Engineer: This site on a Fic family protein from Prosthecobacter sp. mixes charged lysines, nonpolar patches and exposed loop backbone. How does a nanobody cover the greasy parts without burying polar groups unpaired?

The target sequence is MAATDQVGDQVSDQVKALLKCLAKQPLTALACMKKLGLAHRPTFRKNYLQPALDAGLIERTLPDKPNSSLQKYRHSAKP

The starting nanobody is EVQLQESGGGLVQAGGSLRLSCAASGSIANAIYTGWYRQAPGKQREVVAVIFNDSDEYYVDSVKGRFTISRDNAKNTVYLQMNSLKPEDTAVYYCNVLFLGKPSRWEWGKGTLVTVSS

In silico complex, binder last:
């Protein structure tokens, strides 16, 4: 059984953990990393942030300002 | 295309309970994510509870211990049991589902109003 195929069967544990850390409020990437106990930004982006964004589970608060230091992420809420 | 319809909203006194239902017009067995969101007047829509296709559950801190999400794939229905309601729970409640694909597809309900009087 291929237990690692998150796209076809289920959301990965990493993406679930990211969703749980965003429960109270939108957070910056750095704040998410601190809550998740991660020090390596490329690992966070590859295994947590980008998959959650690609699946549409989270969204950027400033989508038109990709380089903003104020960028935060939150659960998707678009109707 | 799956359509979602919420029901069970209404007026309830603080401390009371309501059970919301979200009926889907088609199968939700392959939805990887189903959830309940709420929007209070003048505020952004926020997540309340989520259930994943492996039955893992997630709740926002403000409702933890008071609300319970569940789903019945045979009935294509998602539920939110809301206990110990507070005036700050007053909002329009929406259900949604996510189907993975290229692109992934969200379906949202039209909402049901919950009003909690003090």
């Amino acid at each position: 059984m291929a237990a690692t195929d998150q796209v076809g069967d289920q959301v990965s544990d990493q993406v679930k953990a990211l969703l749980k850390c965003l429960a109270k409020q939108p957070l910056t990437a750095l704040a998410c990393m601190k809550k998740l106990g991660l020090a390596h930004r490329p690992t966070f982006r590859k295994n947590y942030l980008q998959p959650a964004l690609d699946a549409g589970l989270i969204e950027r608060t400033l989508p038109d300002k990709p380089n903003s230091s104020l960028q935060k992420y939150r659960h998707s809420a678009k109707p | 295309e799956v359509q979602l319809q919420e029901s069970g909203g209404g007026l309830v006194q603080a401390g009371g309970s309501l059970r919301l239902s979200c009926a889907a017009s088609g199968s939700i067995a392959n939805a990887i994510y189903t959830g309940w969101y709420r929007q209070a007047p003048g505020k952004q829509r926020e997540v309340v509870a989520v259930i994943f296709n492996d039955s893992d559950e997630y709740y926002v801190d403000s409702v933890k211990g008071r609300f319970t999400i569940s789903r019945d794939n045979a009935k294509n229905t998602v539920y939110l049991q809301m206990n110990s309601l507070k005036p700050e729970d007053t909002a329009v409640y929406y259900c949604n589902v996510l189907f993975l694909g290229k692109p992934s597809r969200w379906e949202w309900g039209k909402g049901t109003l919950v009003t909690v009087s003090s």

Analyst: That depends on how each side chain fits. All structures and binding effects here are computed from modelled interfaces, not measured. Numbering is sequential along each chain, not an antibody scheme.

Engineer: The first step is Y33→M/L98→R. The binder's Y33 in CDR1 and L98 in CDR3 both rest against target L57. Does the pair strengthen or weaken the complex?

Analyst: It is predicted to do neither, so the start remains the current lead. M33 only grazes target L19 and L57, while R98 hydrogen-bonds to the target backbone at G56 and S76. The binder's W106 and W108 lose their hydrogen bonds to target backbone, so gains and losses may cancel.

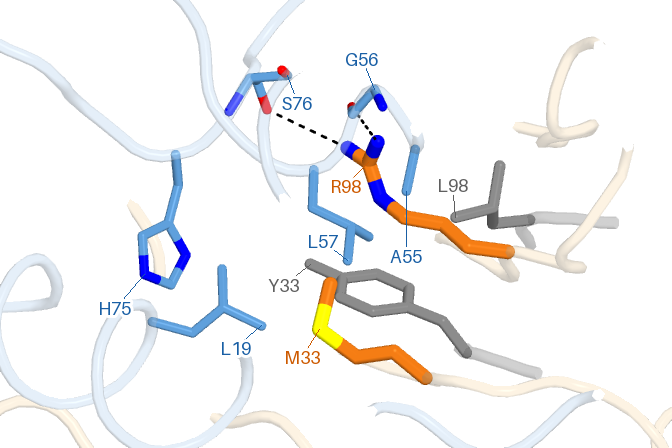
L98→R and Y33→M near target G56, L57 and S76, with old side chains gray, new ones orange and target residues blue. Here and below, any dashes link polar atoms that lie close in one sampled model; only those that persist from model to model count as bonds in the text.

Engineer: In CDR2, D54 forms a salt bridge with target K16, and Y58 lies against target K20 and A23. Explain what D54→V/Y58→R does to binding.

Analyst: It is predicted to impair binding, and no reliable pose emerges. Removing an acid and adding a base beside lysines could be unfavorable, but neither mutation is isolated.

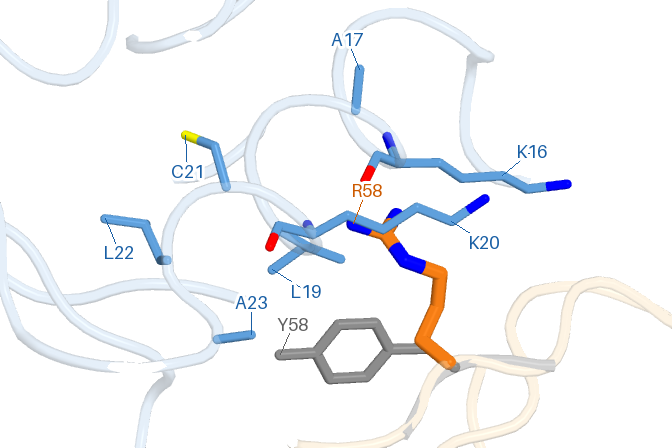
Y58→R overlaid on the lead's pose near target K16, K20 and A23.

Engineer: N53 in CDR2 touches target Q10 and hydrogen-bonds to the backbone of target D9, while Y33 covers target L57. Does Y33→H/N53→T reduce the binder's hold?

Analyst: Yes, the predicted hold is reduced, with no dependable placement. Both replacements are shorter and may fall short of their partners, though either could be responsible.

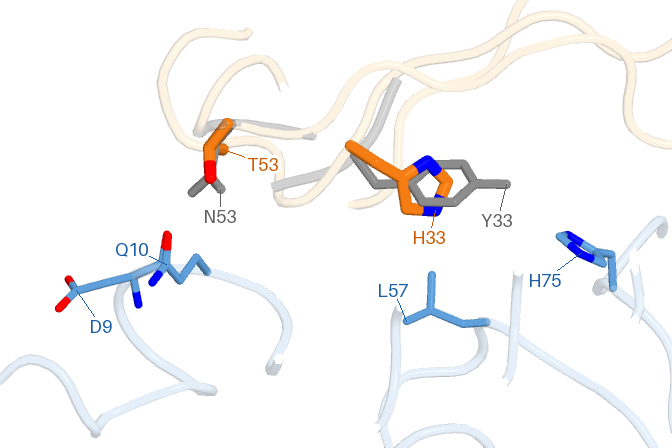
Y33→H and N53→T overlaid on the lead's pose near target D9, Q10, L57 and H75.

Engineer: How should Y33→N alone, replacing the ring beside target L57, rank against the current lead?

Analyst: Below it in predicted binding, and its pose is uncertain. A small polar amide is probably a poor cover for a leucine.

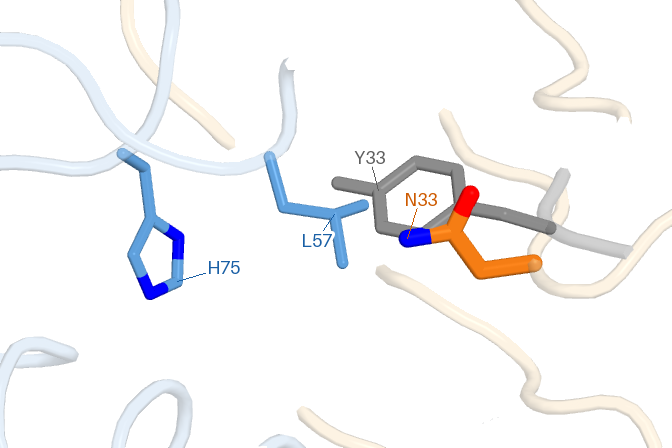
Y33→N near target L57 and H75.

Engineer: N53→G removes the side chain that meets target D9 and Q10. Tell me if that compromises binding.

Analyst: Yes, predicted binding is compromised, and the model settles on no clear arrangement. Glycine has no amide to offer the target backbone and may also loosen CDR2.

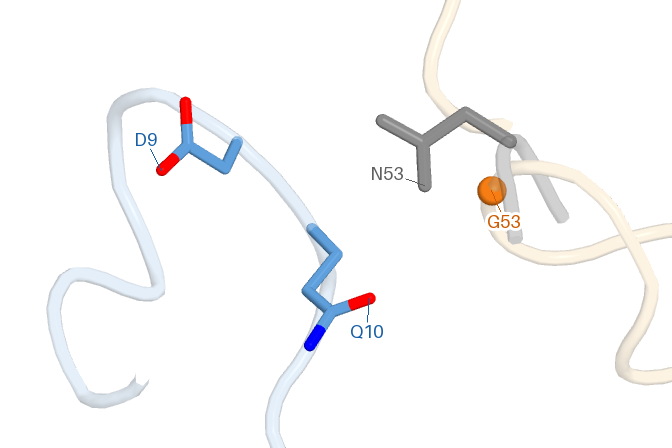
N53→G overlaid on the lead's pose near target D9 and Q10.

Engineer: Y58 contacts target K20 and A23, and L100 in CDR3 just brushes target V7, G8 and A55. Does Y58→W/L100→I impair binding?

Analyst: No, predicted binding is left intact, and the lead stays. W58 keeps those contacts and reaches target H75, while I100 skims target D9 and A55. The binder's W108 loses its hydrogen bond to the backbone of target K78. The larger ring seems to bring no net benefit in this pairing.

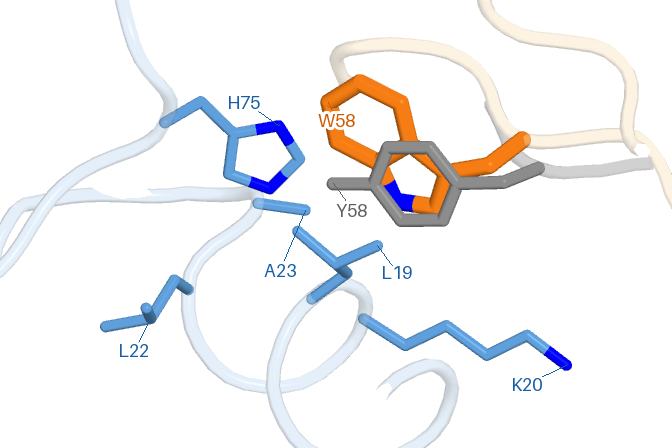
Y58→W near target K20, A23 and H75.

Engineer: F52 in CDR2 sits against target V11, K16 and L19. W106 in CDR3 contacts target G56, L57 and S76, with a hydrogen bond to the G56 backbone. Does F52→L/W106→M strengthen or weaken the complex?

Analyst: It strengthens the predicted complex, and both mutations carry forward as the current lead. L52 keeps K16 and L19, and M106 keeps S76. The binder's I32 gains target L57 and its framework Y37 gains target S76 and A77, although D54 loses its salt bridge. Slimmer side chains may let neighbors settle closer, but neither mutation can take the credit alone.

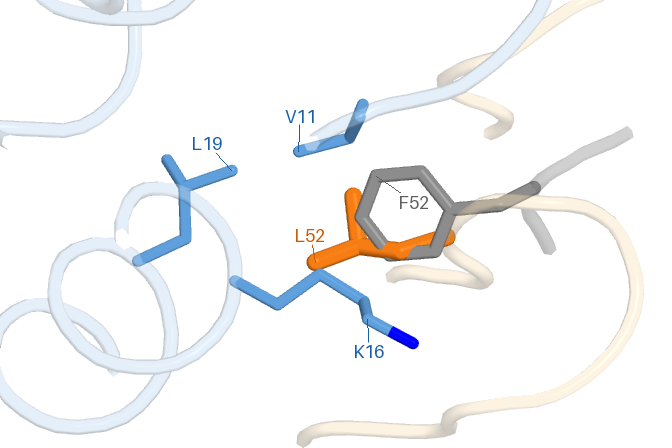
F52→L near target V11, K16 and L19.

Engineer: In this lead, Y33 touches target L57 and H75 and hydrogen-bonds to H75. Explain what Y33→L does to binding.

Analyst: It sharply impairs predicted binding and leaves no trustworthy pose. Leucine is nonpolar but lacks tyrosine's reach and hydroxyl, so greasiness alone appears insufficient here.

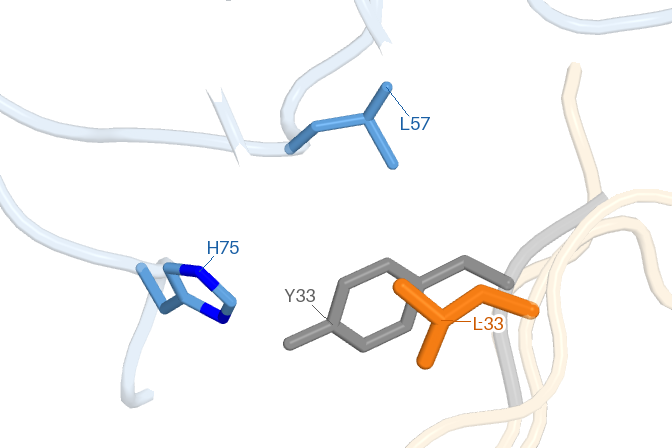
Y33→L near target L57 and H75.

Engineer: Next door in CDR1, I32 nestles against target V11 and L57. Does I32→F reduce the hold?

Analyst: Yes, the modelled hold is reduced, with no convincing placement. A rigid ring may be too bulky for the space between those residues.

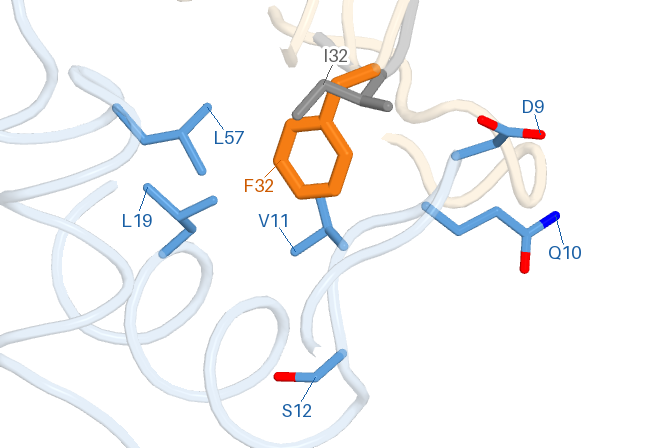
I32→F overlaid on the lead's pose near target Q10, V11 and L57.

Engineer: How should I32→F/L100→K rank? Besides I32's contacts with target V11 and L57, it alters L100's light touch on target V7, G8, D9 and A55.

Analyst: Far below the current lead in predicted binding, again without a reliable pose. The drop exceeds that of I32→F alone, so lysine may add a cost in this combination, despite the acidic D9 nearby.

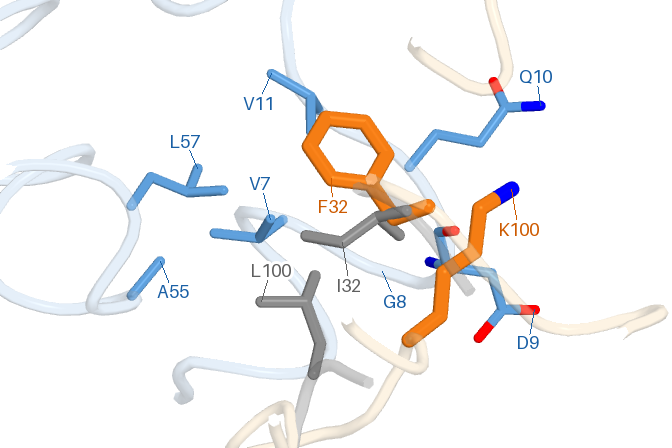
I32→F and L100→K overlaid on the lead's pose near target D9, V11, A55 and L57.

Engineer: Tell me if L98→R by itself, replacing the leucine against target L57, compromises binding.

Analyst: Yes, it does in the prediction, and the pose is unresolved. A charge beside L57 may be costly, but this mutation was tolerated alongside Y33→M in the starting design, so its surroundings seem to matter.

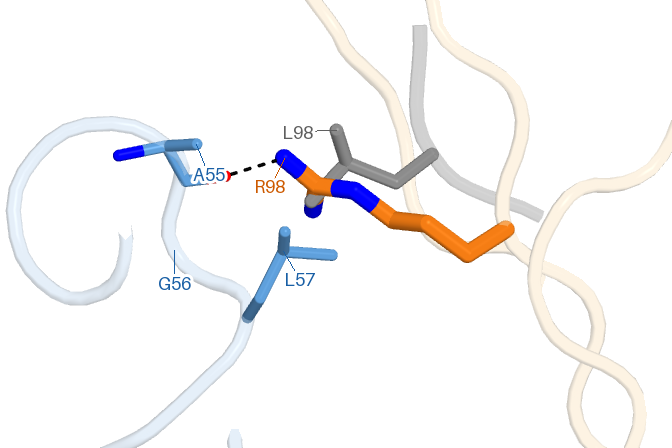
L98→R near target A55, G56 and L57.

Engineer: Y33 meets target L57 and H75, while Y59 in CDR2 only grazes target A23. Does Y33→D/Y59→N impair binding?

Analyst: Yes, predicted binding is severely impaired, and no credible pose remains. A short charged group next to L57 is the likelier cause, given the earlier substitutions at 33, though Y59→N could contribute.

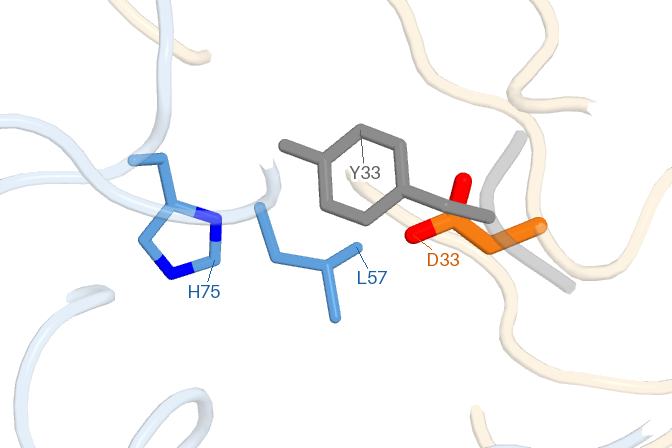
Y33→D overlaid on the lead's pose near target L57 and H75.

Engineer: K102 in CDR3 makes glancing contact with target A2. Does K102→S strengthen or weaken the complex?

Analyst: Neither, by the prediction, so the lead keeps its lysine. S102 has no persistent target contact, which suggests this position contributes little.

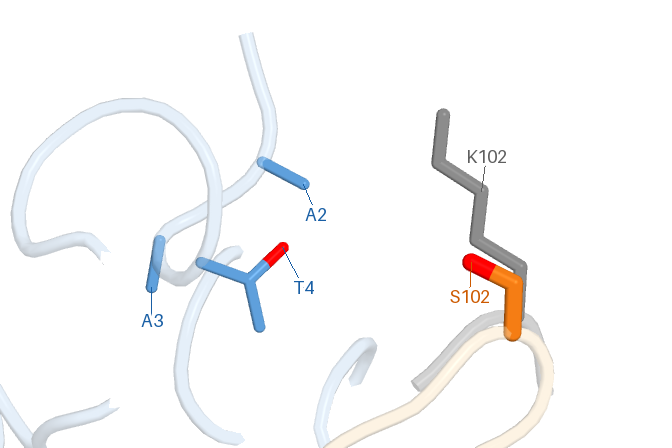
K102→S near target A2, A3 and T4.

Engineer: Explain what Y33→I/L100→Q does to binding. It replaces the tyrosine at target L57 and H75 and the leucine skimming target V7 to D9 and A55.

Analyst: It greatly impairs predicted binding, with no settled pose. Isoleucine, like leucine, cannot hydrogen-bond to H75 through its side chain, which may explain the drop, but glutamine's share is unknown.

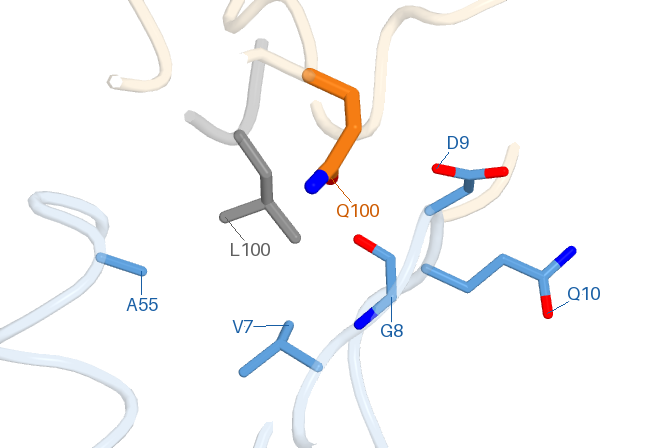
L100→Q overlaid on the lead's pose near target V7, G8, D9 and A55.

Engineer: Y58→A removes the ring lying against target K20 and A23. Does that reduce the hold?

Analyst: No, the predicted hold becomes much firmer, and this variant is now the current lead. A58 still touches K20, and the binder's D56 now presses against that lysine too. Tyrosine and tryptophan may both crowd this helix, whereas a methyl group could let the acid approach more closely.

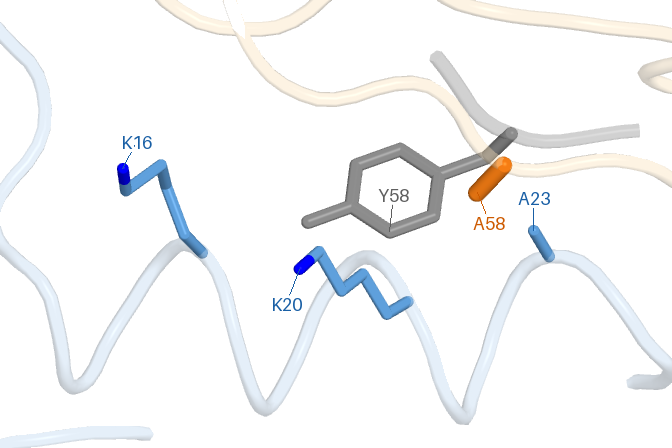
Y58→A near target K16, K20 and A23.

Engineer: Here L98 contacts target L57, and L100 lies against target D9. How should L98→R/L100→K rank?

Analyst: Level with the current lead in predicted binding, so neither is kept. R98 hydrogen-bonds to the target backbone at G56 and S76, K100 only brushes D9, and the binder's S104 gains a backbone-to-backbone hydrogen bond with target A55. Meanwhile, binder I32 loses target L57 and binder Y37 loses its packing with target S76. New polar bonds seem to offset lost packing.

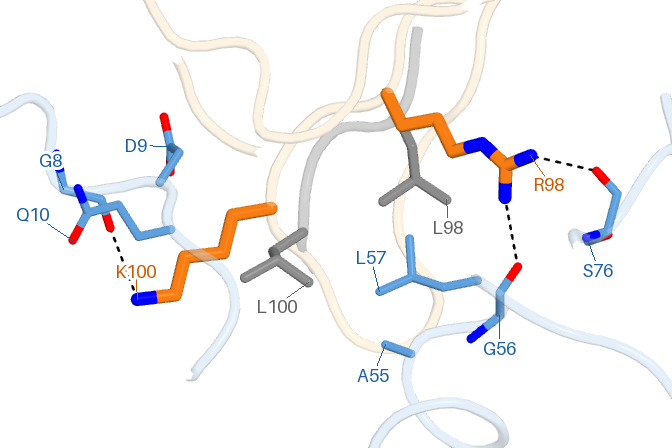
L98→R and L100→K near target D9, G56, L57 and S76.

Engineer: Y33 still meets target L57 and H75, and S104 in CDR3 hydrogen-bonds to the backbone of target A55. Tell me if Y33→H/S104→I compromises binding.

Analyst: Yes, predicted binding is badly compromised. H33 keeps L57 and the hydrogen bond to H75, while I104 trades serine's hydrogen bond for contact with target A55 and G56. Binder M106 picks up target S76, and binder N53 loses packing with target V11. These modest shifts do not explain so large a drop, and neither mutation is isolated.

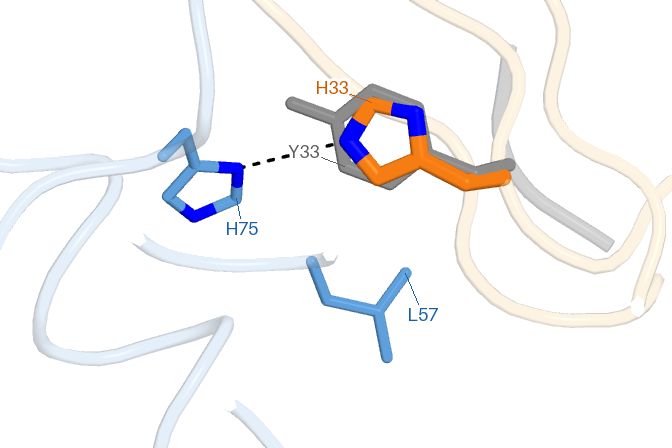
Y33→H near target L57 and H75.

Engineer: Which design comes out best overall?

Analyst: The one carrying F52→L/Y58→A/W106→M. Its predicted binding is far better than the start's, and its modelled interface is confident.

Its sequence is EVQLQESGGGLVQAGGSLRLSCAASGSIANAIYTGWYRQAPGKQREVVAVILNDSDEAYVDSVKGRFTISRDNAKNTVYLQMNSLKPEDTAVYYCNVLFLGKPSRMEWGKGTLVTVSS

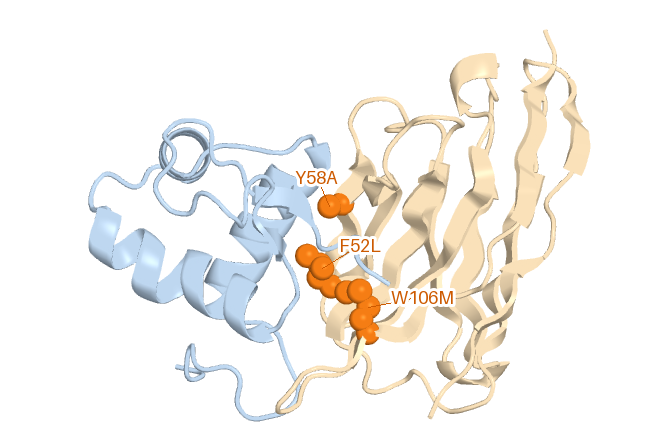
The final complex, with the target pale blue, the binder pale orange and side chains that differ from the start as orange spheres.

Engineer: So what does this target want from a binder?

Analyst: The predictions favor nonpolar cover for target L57 from binder I32, Y33 and L98, with Y33 also hydrogen-bonding to target H75. Every variant replacing that tyrosine fares worse, except the early methionine paired with R98.

Along the target's lysine-bearing helix, they favor an acid at binder 56 pairing with K16 and K20, and a small alanine at 58. Leucine at 52 and methionine at 106 are favored as a pair over the original aromatics.

Polar anchors complete the modelled interface: binder N53 bonds to target backbone at V11, S104 at A55, Y37 at S76 and W108 at K78. Of these, only N53 is changed alone, and glycine there weakens predicted binding.

The predictions argue against phenylalanine at binder 32, shorter replacements at 33 and a large ring at 58, while arginine at 98 at best breaks even. Close fit appears to matter more here than side-chain size.